# Shaping an antibody against a cupin domain protein

A tryptophan sits just after a pair of prolines, near the end of the target's chain. That target is a cupin domain-containing protein from Actinomycetota, possibly one domain of it, and the binder is an antibody Fv. Every structure and outcome here is computed, and none is measured.

Target: MSPVVPIAARRRHETPAGVMTTLASPTLGATTRLSLWEVAMAAGASGPLHTIDSEQIWTLFEGEIAITVGERREVLRPGDTLAVAGGVGRQVQATTDARLLVCGNGDAVASVPGQPTPLGTPPWIA

Starting design: VH: EVQLQQSGAELVRPGALVKLSCKASGFTLYLLPIHWVKQRPEQGLEWIGWILRQKGKLIYDPRFRGKASITADTSSNTAYLQLSSLTSEDAAVYYCATPIFFFDTPFSYWGQGTTLTVSA VL: DIQMTQSPSSLFASLGGKVTITCKASQDLDSSLAWFQHKPGKGPRLLIHYAYKLQPGIPSRFSGSGSGRDYSFSISNLEPEDIATYYCLQVEDPFTFGGGTKLEIK

This is the structural model for those sequences.
């Protein structure tokens, strides 16, 4: 079975914070561990404060975002890449229309910082 | 549309066993923690426990260990709460609940509740 | 096990008025606390999480505040639809509901 995921097969989820598009995951393209998805955010959009229980890599293609990781605020410009450790709180704010690529574990579980009960695995990651 | 649909009212005898169901629609139950909550008229709400099927995690409040058994069936997209050795203390309304995917909130969706009556 | 003491157990208030409900925890929650509205025949409805963050679609006349062990929930400009039982929930370790407050409007 070909592992190629054509553009027409991509899975999209619209959220208040932005549009999440799965490029590959355990349920899309039969990866064993990794998921890759695109995040598109409109200028002024803000994602929720959350944690992910495993590492993620964030690469910005278009626009500008600020990401708060723990107590630090990082500004990403096109071409910048940031690794975000598992378990650390993060929140993304788009200062312009922005598009970014995120890679992480396909079984990643999201949580609210300081709360023991998880939110589960986001459908664009699974 | 996201919904949690619970099974209908149950009337049972003391010492019996009952299994309550909570069917999810509009999302895949496998990916989200499913919680169970007990409500007695004079006692308010008590959290029982949760299951996250994807990670094989199952947590109970200590007061419900040995009383409650939480399971989930991915093929039917349904979670279950089994209660054993029923007494009048178990007569209550039982709710299932789950968070919303937008990272905003725990306990965003609730079932309508199932009333359990234990007759003498 | 974190104990939650919610006060008062019941309230009577006038339309257009304001009420305040409190929850006291047996230990510091670091704002890991939520407020719920519960009406008969329906599941509870989340109003506020993280002590003060209002859920989307919830009117701004609902508010929450507090820190540490002491938290408050207020409803201003009371409307008939606000008749319900209200609960706090600590989500720090792992979950404990307050005893509830039954609100009646005269």

Numbering runs sequentially along each chain, and binder residues are marked heavy or light.

## Step 1

How does light S32->N, in CDR-L1, affect the bound state?

It is predicted to stabilise it. The starting design cannot be placed reliably on the target, whereas light N32 hydrogen bonds to target Q115. The longer amide side chain plausibly reaches a partner that helps settle the pose. This becomes the running best.

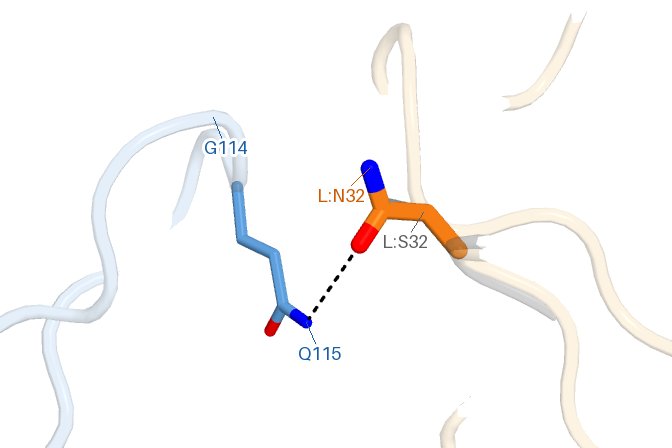
Light S32->N near target G114 and Q115, with the old binder laid onto the new pose, the old side chain gray, the new orange and the target blue. These views use one predicted model apiece and draw its polar contacts as dashes; only those that persist from model to model count as bonds in the text.

## Step 2

Do heavy L52->F and heavy D104->F mature affinity?

Yes, predicted affinity rises. In CDR-H2, heavy F52 keeps leucine's contact with target V109 and adds P118 and G120. In CDR-H3, heavy D104 only grazes target V112 and L119, while phenylalanine rests against P48 and V112. Rings seem to suit these nonpolar surfaces, though neither mutation is tested alone. Both are kept, despite heavy Q54 and K55 losing contacts with target D107.

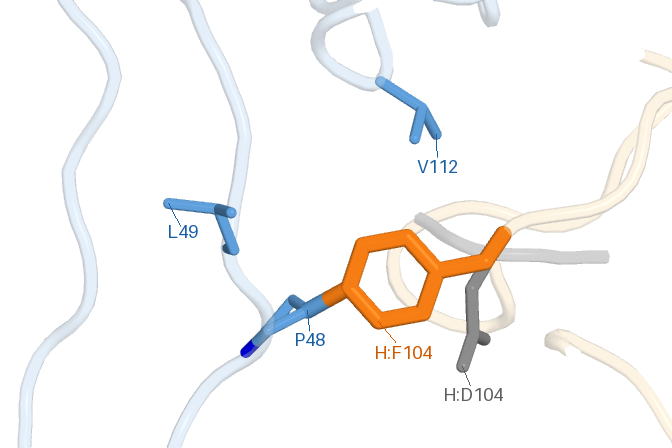
Heavy D104->F beside target P48, L49 and V112.

## Step 3

After light V91->P and light E92->D, does binding go down?

Yes, predicted binding drops sharply. Beforehand, in CDR-L3, light V91 lies against target Q115 and light E92 brushes G114 and P116. Afterwards, no dependable pose emerges. Proline may distort the loop, but the pair cannot be separated, and both are dropped.

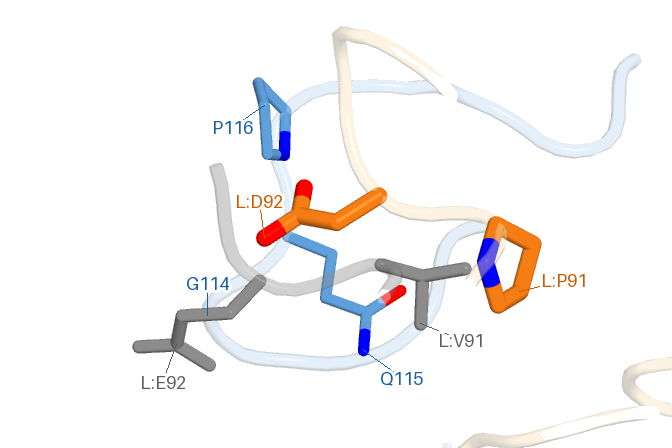
Light V91->P and E92->D with target G114, Q115 and P116.

## Step 4

What do heavy L31->Y and heavy K55->R do to the bound state?

They stabilise the modelled complex. In CDR-H1, heavy Y31 preserves leucine's backbone hydrogen bond to target T121 and its packing with T121 and A126, and also reaches T27. Heavy R55, in CDR-H2, retains lysine's salt bridge to target D53 and contact with V109, adding a hydrogen bond to the D107 backbone. Each seems to extend an existing fit, and both join the running best.

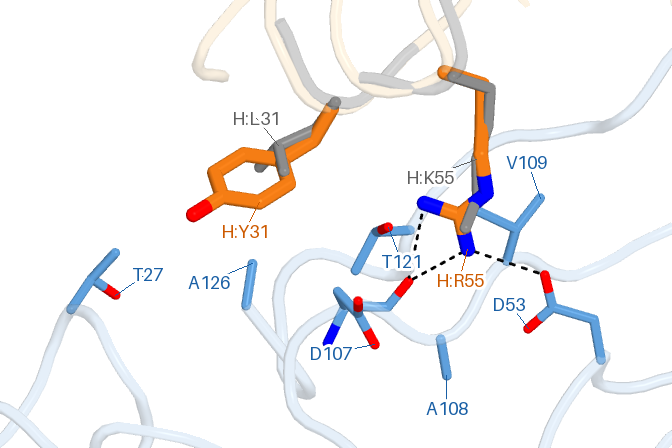
Heavy L31->Y and K55->R among target T27, D53, D107, V109, T121 and A126.

## Step 5

Would heavy F104->R and heavy T105->R count as affinity-maturing?

No, they severely erode predicted affinity. Heavy F104 nestles among target P48, H50, V112 and L119, but arginine makes no lasting contact. Heavy R105 exchanges threonine's faint touch on target L119 for P16. Despite new contacts elsewhere, heavy Y31, P99 and F101 lose target T27, L119 and W124 respectively. Long, charged side chains probably suit this largely nonpolar patch poorly. Neither stays.

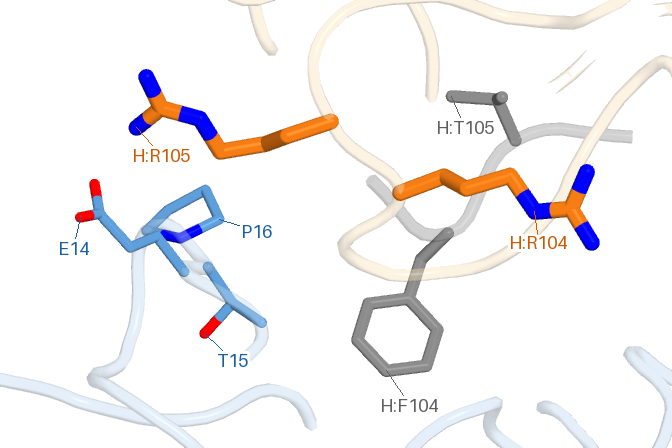
Heavy F104->R and T105->R near target E14, T15 and P16, with the old binder laid onto the new pose.

## Step 6

Does binding fall with heavy F52->M and heavy F101->N?

Yes, it is predicted to fall. Heavy M52 holds target V109 and G120 but lets go of P118. In CDR-H3, heavy F101 touches target A110, L119, P122 and W124, while asparagine engages nothing consistently. Lost ring packing apparently outweighs gains elsewhere, including a salt bridge from heavy R55 to target D107. The running best stands.

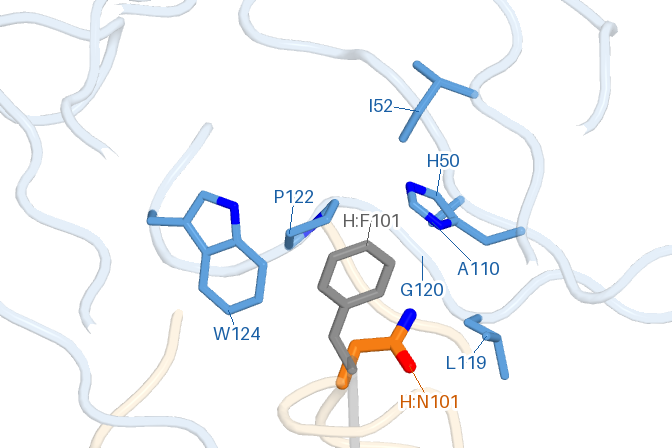
Heavy F101->N with target A110, L119, P122 and W124.

## Step 7

How does the bound state respond to heavy P99->Q and heavy F101->M?

It is strongly destabilised in the prediction. Heavy Q99, in CDR-H3, keeps proline's contact with target L119 and adds hydrogen bonds to the P118 and L119 backbone. Heavy M101 lies along target L119, G120, P122 and P123 but gives up A110 and W124, and light V91 leaves target Q115. Losing the aromatic ring may matter, though the contacts hardly explain so large a drop. Both are discarded.

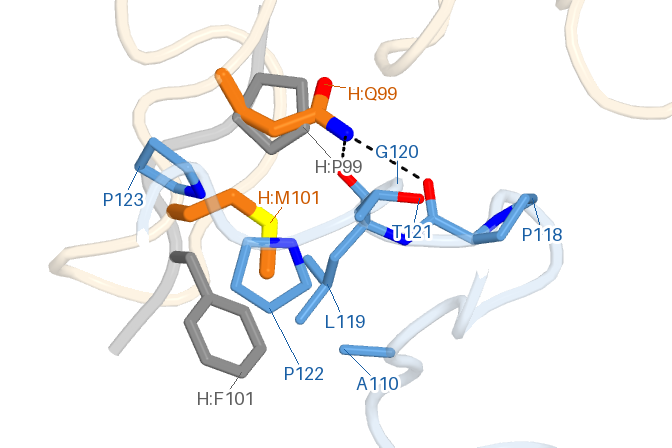
Heavy P99->Q and F101->M beside target A110 and the stretch from P118 to P123.

## Step 8

Do heavy R55->Y and heavy F102->W improve affinity?

No, computed affinity falls steeply. Heavy Y55 touches target V109 and P118 but forfeits arginine's bonds to D53 and the D107 backbone. In CDR-H3, heavy W102 adds target P16 and W124 to phenylalanine's contact with T15. The missing salt bridge is a likely cost, although tryptophan's bulk could also hurt. Neither is carried forward.

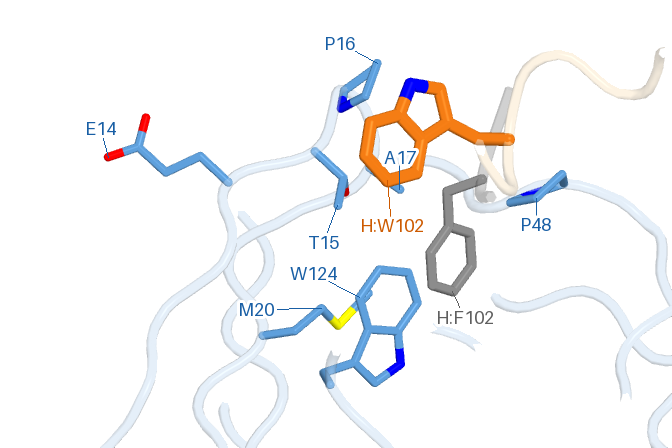
Heavy F102->W near target T15, P16 and W124.

## Step 9

With heavy P33->V and heavy F102->D, does binding go down?

No, predicted binding goes up greatly. In CDR-H1, heavy P33 simply rests on target L119. Valine also reaches P118 and forms a backbone hydrogen bond with L119, plausibly through the amide hydrogen that proline lacks. Heavy D102 touches target P16 where phenylalanine touches T15. Meanwhile, heavy W50 gains a hydrogen bond to target T117, and heavy F104 reaches target A110 and W124. The credit belongs to the pair, which enters the running best.

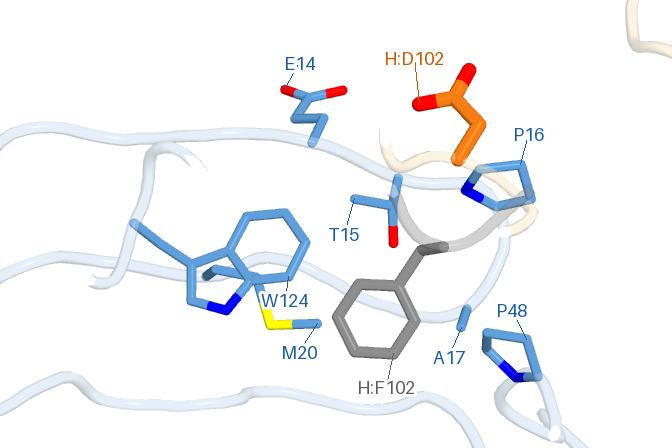
Heavy F102->D near target T15, P16 and W124.

## Step 10

What is the impact of heavy F101->L and light V91->E on the bound state?

They are predicted to destabilise it. Heavy F101 spans target L119 through W124, whereas leucine finds no stable hold. Heavy F103 shifts from target P16 to A110, L119 and G120, suggesting a rearranged loop. Light E91 replaces valine's packing against target Q115 with a hydrogen bond. A hydrophobic side chain alone seems insufficient at heavy 101. Both mutations are set aside.

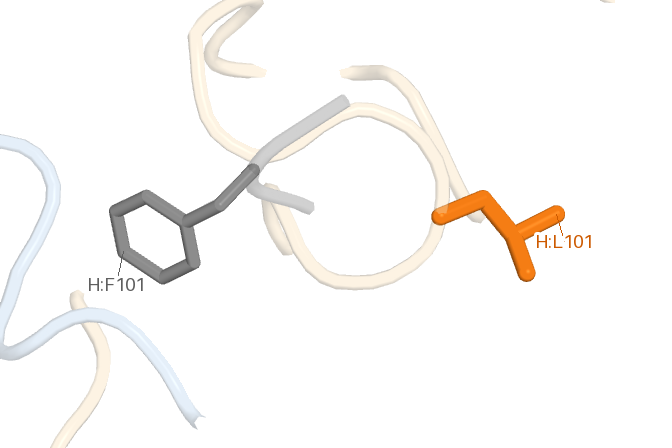
Heavy F101->L, with the old binder laid onto the new pose and no target residue close enough to draw.

## Step 11

Are heavy L32->S and heavy P99->D affinity-maturing?

No, predicted affinity stays about flat. Heavy L32, in CDR-H1, only skims target L119, G120 and T121, and serine skims just L119. Heavy D99 meets target L119 as proline does. Little contact changes, which may explain the tolerance. The running best is unchanged.

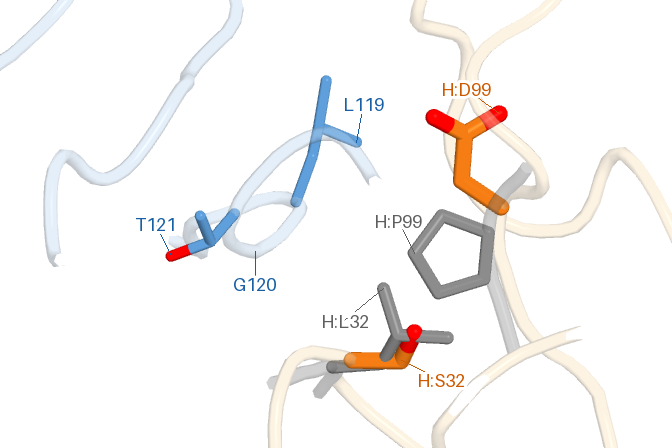
Heavy L32->S and P99->D beside target L119, G120 and T121.

## Step 12

Does binding decline after light E92->K?

No, it stays roughly level in the prediction. Both side chains merely brush target G114 and P116, so charge probably matters little here. This makes proline the likelier cause of the drop in step 3. The mutation is not kept.

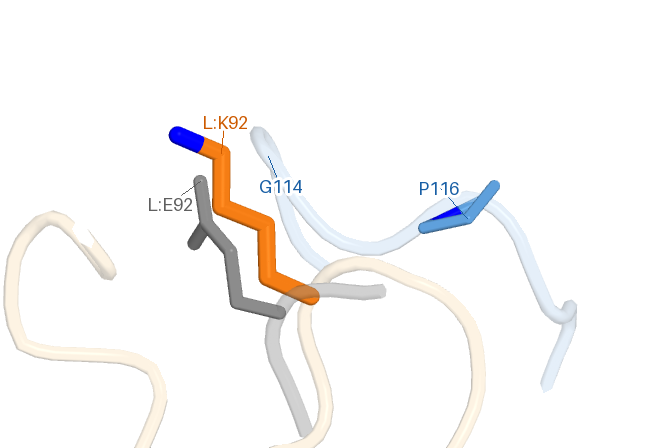
Light E92->K near target G114 and P116.

## Step 13

How does light D93->G affect the bound state?

The modelled state is about as stable as before. Light D93, in CDR-L3, has no persistent target partner, and glycine only grazes target P116, while heavy Q54 slips off target D107. The position appears peripheral, and aspartate stays.

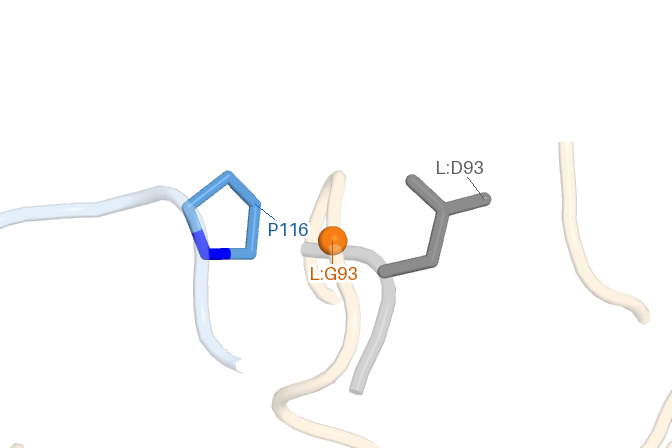
Light D93->G near target P116.

## Step 14

Would heavy R55->G and heavy F104->P mature affinity?

No, they erode predicted affinity. Heavy G55 loses arginine's hold on target D53, D107 and V109. Heavy P104 keeps target P48 and picks up V112, but surrenders H50, A110, L119 and W124. Either loss could explain the decline, and both mutations are dropped.

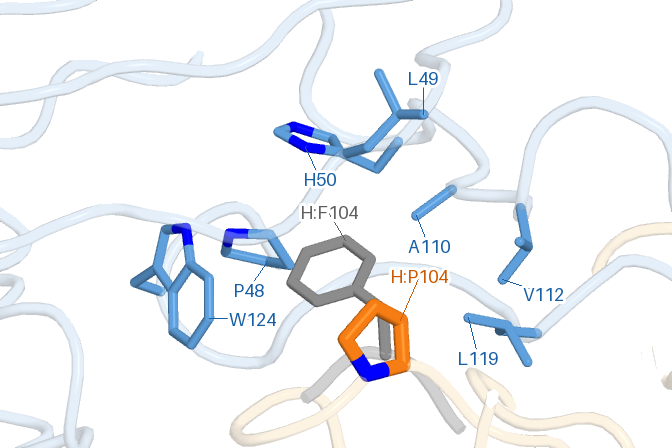
Heavy F104->P among target P48, H50, A110, V112, L119 and W124.

## What does this target want from a binder?

The best design overall comes from step 9, with a confidently modelled interface and far better predicted binding than the start. It carries light S32->N and heavy L31->Y, P33->V, L52->F, K55->R, F102->D and D104->F.

Final design: VH: EVQLQQSGAELVRPGALVKLSCKASGFTLYYLVIHWVKQRPEQGLEWIGWIFRQRGKLIYDPRFRGKASITADTSSNTAYLQLSSLTSEDAAVYYCATPIFDFFTPFSYWGQGTTLTVSA VL: DIQMTQSPSSLFASLGGKVTITCKASQDLDSNLAWFQHKPGKGPRLLIHYAYKLQPGIPSRFSGSGSGRDYSFSISNLEPEDIATYYCLQVEDPFTFGGGTKLEIK

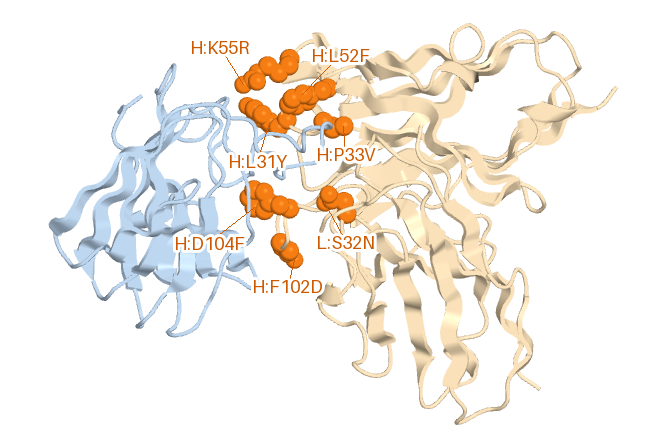
The final complex, with the target pale blue, the binder pale orange and side chains that differ from the start as orange spheres.

The predictions favor covering the target's proline-rich loop from T117 to W124 with aromatic rings at heavy 31, 50, 52, 101 and 104, the last also reaching target P48 and H50. They favor backbone hydrogen bonds from heavy Y31 and V33 to target T121 and L119, arginine at heavy 55 facing target D53, and asparagine at light 32 facing target Q115. Heavy 102 accommodates a small acidic side chain, while light 92 and 93 offer little.

They disfavor replacing heavy F101, F104, R55 or light V91, although every such replacement comes with a second mutation. Extra hydrogen bonds or bulk are not predicted to make up for disturbing these positions.